# Antibody Fv interface with an Lrp/AsnC family regulator

The starting design is an antibody Fv modelled against an Lrp/AsnC family transcriptional regulator from the TACK group of archaea. Every structure and binding outcome described here comes from computation rather than measurement.

Target sequence: MKSEKTVSAYVLITCDKGTEESVIEEIRHVDYVKEVQETFGAYNIIAKLVSRKAELIKKAISWQMRKISNVKSTLLLMEV

Starting Fv: VH: QVQLVQSGAELKKPGSSVKVSCKASGYDFDDYIINWVKQAPGQGLEWIGRIDPITDKKHYNQDFKDKATLTVDKSTNTAYMELSSLRSEDTAVYYCARSPFGILLDWGQGTLVTVSS VL: DIQMTQSPSTLSASVGDRVTITCKASENIDIYLSWYQQKPGKAPKLLIYGASILHTGVPSRFSGSGSGTDFTLTISSLQPDDFATYYCGQNYSPPLTFGQGTKVEVK

Residues are numbered sequentially along each chain, without an antibody numbering scheme.

The heavy chain makes most of the contacts. In CDR-H1, heavy-chain Asp30 and Asp31 form salt bridges with target Arg52 and Lys53, respectively. CDR-H2 lies along target His29, Asp31, Lys34 and Val50. From CDR-H3, heavy-chain Phe101 hydrogen-bonds through its backbone to target Asp31 and rests against the helix bearing Lys59, Ala60 and Gln64. Light-chain Tyr32 meets target Trp63 and Lys67, Tyr92 meets Lys67, and Pro94 meets His29.

Each step is compared with the baseline, the best design up to that point.

## Step 1: heavy-chain p.Thr55Val

With p.Thr55Val, the design is more likely to bind, by the model, and becomes the baseline. Threonine at this CDR-H2 position lies against target Lys34. Valine keeps that contact and adds Val50, so a methyl group plausibly suits this strand surface better than a hydroxyl. Heavy-chain Asn77 also gains a hydrogen bond to target Lys2.

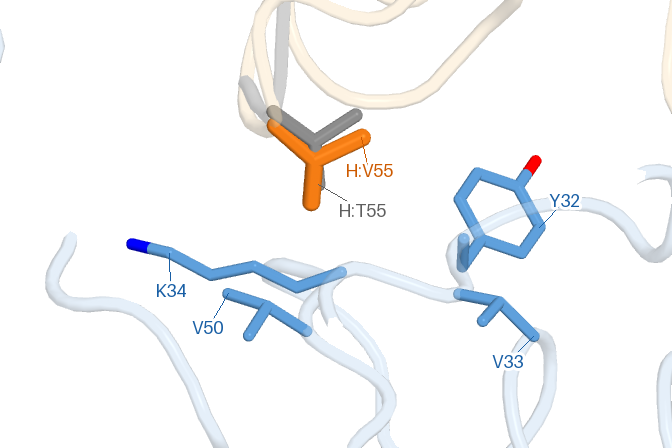
Heavy-chain p.Thr55Val near target Lys34 and Val50, with the old side chain gray, the new one orange and target residues blue. Dashes in these pictures mark polar contacts in a single prediction; the text goes by what most predictions agree on, which may be fewer bonds.

## Step 2: heavy-chain p.Val55Asn, light-chain p.Pro94Ser

Predicted affinity is higher with this pair, and both changes are kept. Heavy-chain Asn55 gives up packing on target Val50 but hydrogen-bonds to the backbone of Tyr32 and Val50, still touching Lys34. In CDR-L3, Ser94 adds a hydrogen bond to target His29, which proline cannot offer, and heavy-chain His59 gains one too. Either change could account for the improvement.

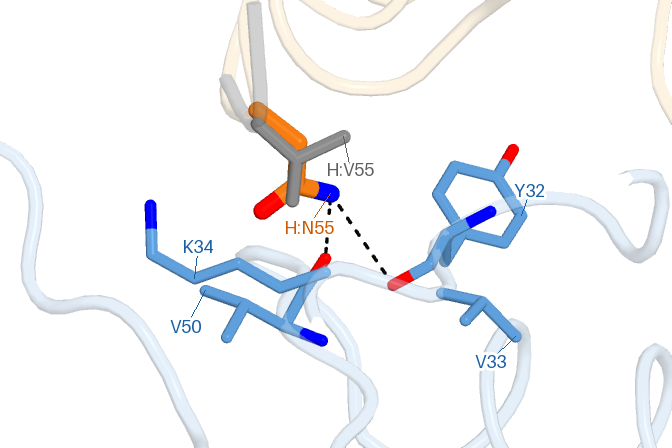
Heavy-chain p.Val55Asn beside target Tyr32, Lys34 and Val50.

## Step 3: heavy-chain p.Ile33Leu and p.Asn55Val, light-chain p.Tyr92Phe

These changes leave predicted affinity about the same, and the baseline stands. Heavy-chain Leu33 sits more snugly against target Asp31 and Tyr32, while Val55 trades the backbone hydrogen bonds for packing on target Val50. Light-chain Phe92 holds target Lys67 as tyrosine does, suggesting that the hydroxyl is dispensable.

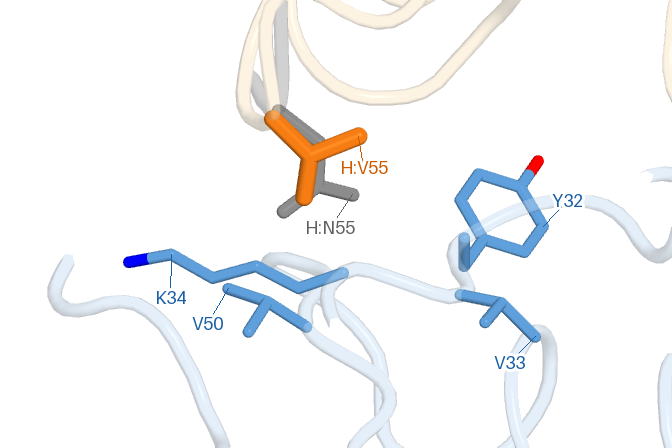
Heavy-chain p.Asn55Val with target Tyr32, Val33, Lys34 and Val50.

## Step 4: heavy-chain p.Asp30Arg and p.Asn55Gln

This variant is less likely to bind, by the model, and is dropped. Heavy-chain Arg30 finds a salt bridge with target Glu4, but puts a positive charge beside target Arg52, where aspartate supplies a negative one. Gln55 preserves asparagine's contacts, although heavy-chain Lys57 loses its hold on target Lys34. Charge repulsion is a plausible cause, but the longer amide may contribute.

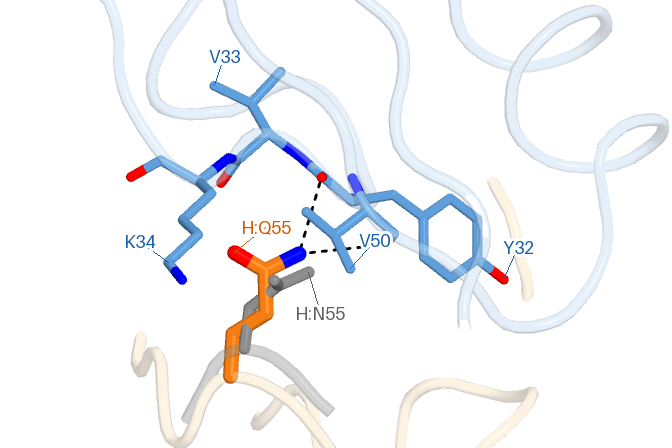
Heavy-chain p.Asn55Gln next to target Tyr32, Lys34 and Val50.

## Step 5: heavy-chain p.Asp52Lys, light-chain p.Tyr32Leu and p.Tyr92Asp

Predicted affinity is much lower, and the baseline is retained. The variant has no reliable placement, so only the old contacts offer clues. Heavy-chain Asp52 just brushes target Tyr32, whereas light-chain Tyr32 engages target Trp63 and Lys67, and Tyr92 engages Lys67. Removing both rings may undermine that patch, though the charge reversal in CDR-H2 could also matter.

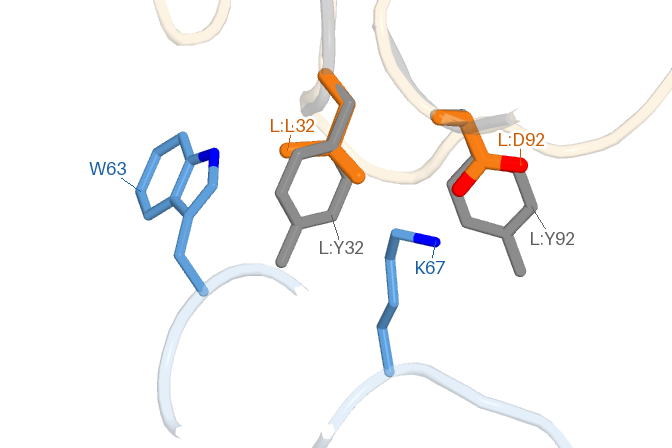
Light-chain p.Tyr32Leu and p.Tyr92Asp, laid onto the earlier design's pose by target Trp63 and Lys67.

## Step 6: heavy-chain p.Pro100Leu

The model makes p.Pro100Leu more likely to bind, and it joins the baseline. Proline at this CDR-H3 position only grazes target Asp31 and Tyr32, while leucine reaches target Leu56. Heavy-chain Asp31 also picks up Leu56, although Phe101 loses target Tyr32. The benefit may come from hydrophobic contact or from freeing the loop of proline's constraint.

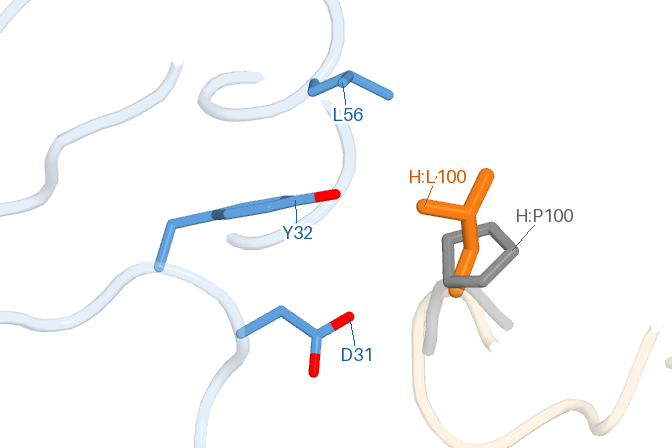
Heavy-chain p.Pro100Leu among target Asp31, Tyr32 and Leu56.

## Step 7: heavy-chain p.Asp52Tyr and p.Asn55Val, light-chain p.Tyr32Leu

The combination is far less likely to bind, by the model, and is discarded. Heavy-chain Tyr52 gains no contact for its bulk, and Val55 touches target Val50 without asparagine's hydrogen bonds or its Lys34 contact. Light-chain Leu32 still meets target Trp63 and Lys67 but loses the hydrogen bond to the Trp63 backbone. Valine is tolerated in earlier steps, so the other changes are the likelier causes.

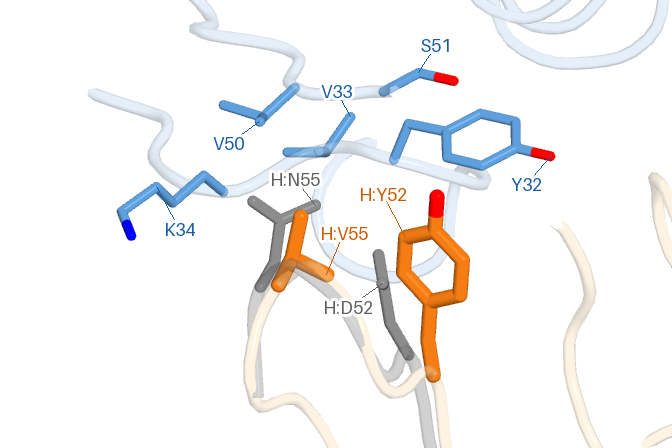
Heavy-chain p.Asn55Val and p.Asp52Tyr near target Tyr32, Lys34 and Val50.

## Step 8: heavy-chain p.Ile33Pro, light-chain p.Tyr92Leu

Here predicted affinity is far lower, so neither change is kept. Heavy-chain Pro33 largely withdraws from target Asp31. Light-chain Leu92 scarcely reaches target Lys67 and loses the backbone hydrogen bond. Heavy-chain Asp31 also slips off target Lys53 and Leu56, and salt bridges gained elsewhere do not compensate. Proline may distort CDR-H1, and leucine lacks a flat face for the lysine to lie on.

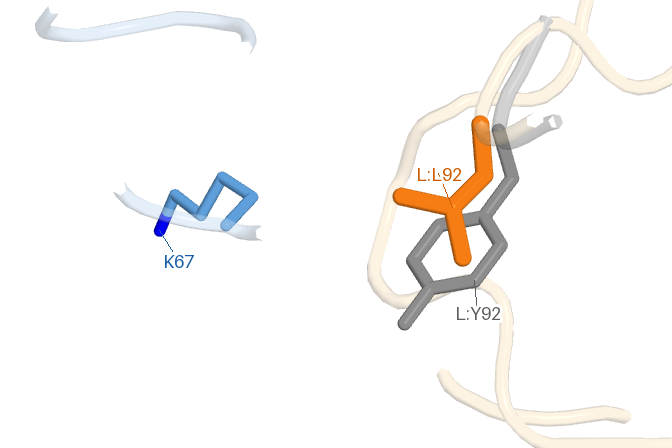
Light-chain p.Tyr92Leu beside target Lys67.

## Step 9: heavy-chain p.Asp30Glu and p.Ile33Leu

Together these CDR-H1 changes give higher predicted affinity and form the new baseline. Heavy-chain Glu30 stays against target Arg52 but loses the salt bridge, and Leu33 touches target Asp31 as isoleucine does. Those contacts do not explain the gain. It may arise elsewhere, as heavy-chain Asp28 now pairs with target Lys53 and light-chain Tyr49 meets target Trp63.

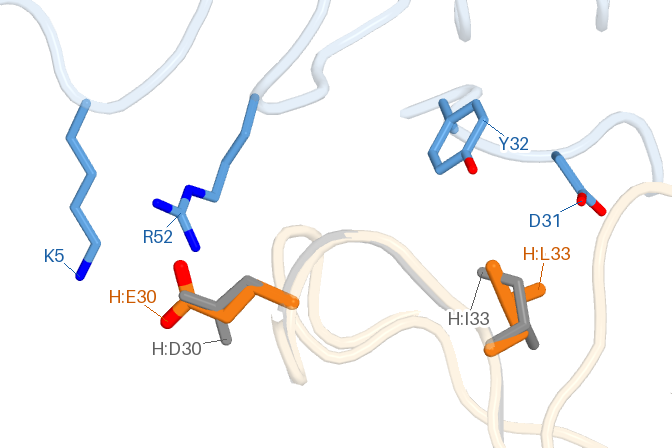
Heavy-chain p.Asp30Glu and p.Ile33Leu with target Asp31, Tyr32 and Arg52.

## Step 10: heavy-chain p.Asp52Arg and p.Gly102Pro, light-chain p.Ser94Gly

By the model, this design is much less likely to bind, and it is set aside. No dependable pose emerges. In the baseline, heavy-chain Asp52 and Gly102 only skim target Tyr32 and Gln64, respectively, while light-chain Ser94 hydrogen-bonds to target His29. Arginine adds bulk and reverses a charge, proline restricts CDR-H3, and glycine removes the hydroxyl. Their effects cannot be separated.

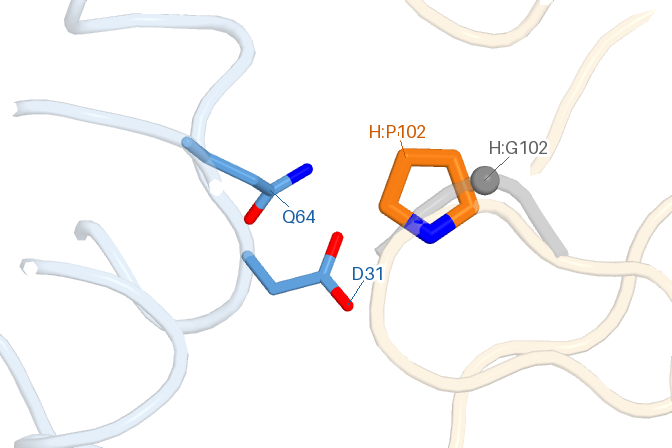
Heavy-chain p.Gly102Pro, superposed on the earlier design's pose near target Asp31 and Gln64.

## Step 11: light-chain p.Tyr92Phe and p.Pro95Asn

Predicted affinity is essentially unchanged, and the baseline stays. Light-chain Phe92 again preserves the packing and backbone hydrogen bond with target Lys67. Neither residue at light-chain position 95 makes a lasting target contact. Heavy-chain Arg50 loses its hydrogen bond to target His29, and Lys57 releases target Lys34, with no apparent net cost.

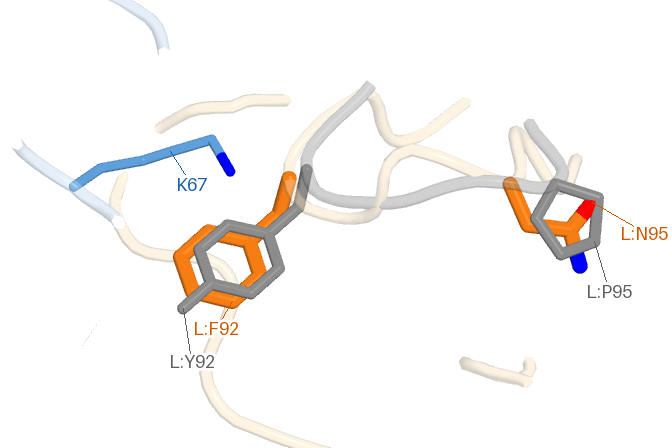
Light-chain p.Tyr92Phe and p.Pro95Asn, shown with target Lys67.

## Step 12: heavy-chain p.Pro53Ile and p.Asn55Val, light-chain p.Tyr92Phe

This set is more likely to bind, by the model, and is carried forward. Heavy-chain position 53 stays off the target, but Val55 replaces asparagine's hydrogen bonds with packing along target Tyr32, Val33 and Lys34. Heavy-chain Asp52 now hydrogen-bonds to the target Tyr32 backbone, despite nearing the like-charged target Asp31. Light-chain Phe92 keeps its Lys67 contacts. Removing proline may let CDR-H2 settle differently, though no variant tests that alone.

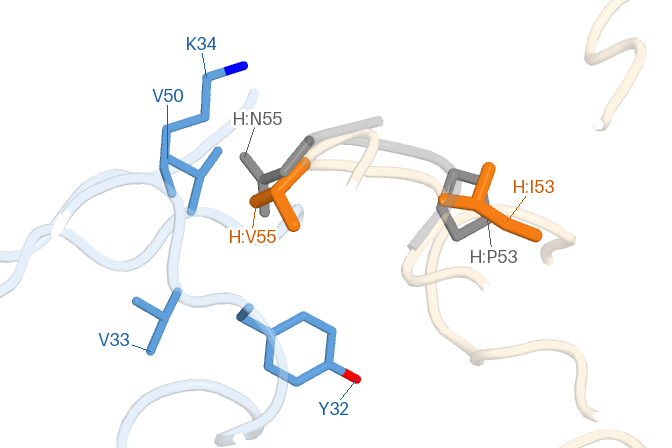
Heavy-chain p.Asn55Val and p.Pro53Ile by target Tyr32, Val33 and Lys34.

## Step 13: heavy-chain p.Phe101Tyr

With p.Phe101Tyr, the design is about as likely to bind, by the model, so phenylalanine stays. Tyrosine keeps the contacts with target Asp31, Lys59, Ala60 and Gln64 and adds a hydrogen bond to the Leu56 backbone. That bond may only repay the cost of taking the hydroxyl out of water.

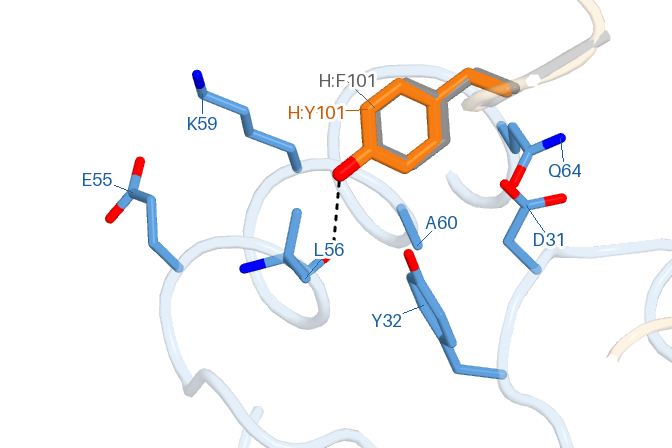
Heavy-chain p.Phe101Tyr amid target Asp31, Leu56, Lys59, Ala60 and Gln64.

## Step 14: heavy-chain p.Leu100Gly

Predicted affinity holds level with p.Leu100Gly, which is not adopted. In this baseline, leucine only lightly touches target Asp31, Tyr32 and Leu56. Glycine brushes Asp31 alone, and heavy-chain Phe101 takes up contact with target Tyr32 and Leu56. The gain in step 6 may therefore owe more to losing proline than to adding leucine.

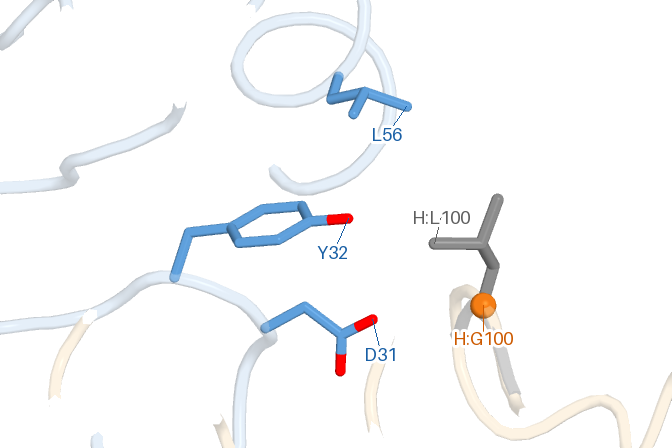
Heavy-chain p.Leu100Gly near target Asp31, Tyr32 and Leu56.

## Step 15: heavy-chain p.Val55Lys and p.Phe101Val, light-chain p.Ser94Arg

These changes leave predicted affinity far lower and are not kept. The model cannot place the variant with confidence. Heavy-chain Lys55 would bring positive charge toward target Lys34, Val101 is probably too short to span target Asp31 and the helix, and light-chain Arg94 may crowd target His29. Any of these could be responsible.

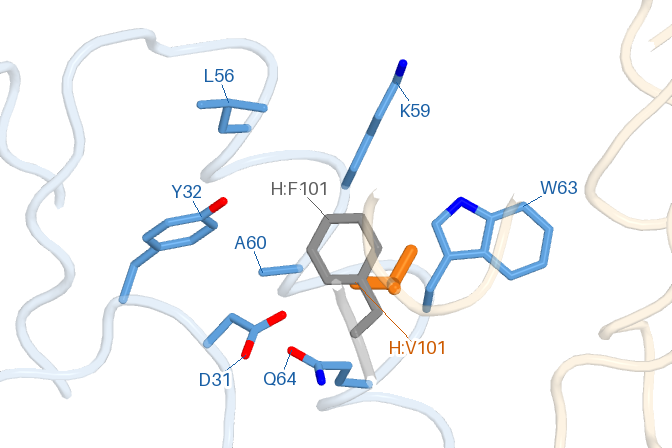
Heavy-chain p.Phe101Val with target Asp31, Lys59, Ala60 and Gln64.

## The resulting design

The best design comes from step 12. It has a confidently modelled interface and much higher predicted affinity than the start. It carries heavy-chain p.Asp30Glu, p.Ile33Leu, p.Pro53Ile, p.Thr55Val and p.Pro100Leu, with light-chain p.Tyr92Phe and p.Pro94Ser.

Final Fv: VH: QVQLVQSGAELKKPGSSVKVSCKASGYDFEDYLINWVKQAPGQGLEWIGRIDIIVDKKHYNQDFKDKATLTVDKSTNTAYMELSSLRSEDTAVYYCARSLFGILLDWGQGTLVTVSS VL: DIQMTQSPSTLSASVGDRVTITCKASENIDIYLSWYQQKPGKAPKLLIYGASILHTGVPSRFSGSGSGTDFTLTISSLQPDDFATYYCGQNFSSPLTFGQGTKVEVK

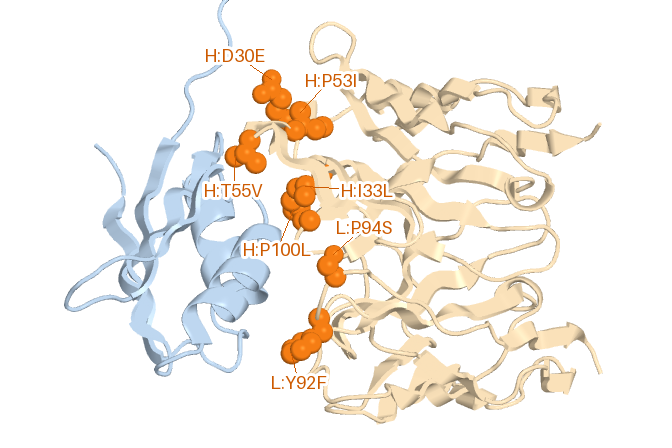
The whole final complex, with the target pale blue, the binder pale orange and side chains that differ from the start as orange spheres.

## What this target wants from a binder

The predictions favor acidic residues at heavy-chain positions 30 and 31, facing target Arg52 and Lys53, and leucine or isoleucine at 33, against target Asp31. Along target Tyr32 to Lys34, they favor heavy-chain Asp52, Ile54 and a compact valine or asparagine at 55. Heavy-chain position 101 suits either phenylalanine or tyrosine against the target helix. Light-chain Tyr32 and an aromatic residue at 92 cover target Trp63 and Lys67, while light-chain Ser94 and heavy-chain His59 meet target His29. Replacing proline at heavy-chain 53 or 100 accompanies predicted gains.

The predictions argue against positive charge at heavy-chain 30 or 55, large side chains at 52, proline at 33 or 102, and loss of the aromatic rings. These warnings all come from combined changes, so the cost of each one alone remains uncertain.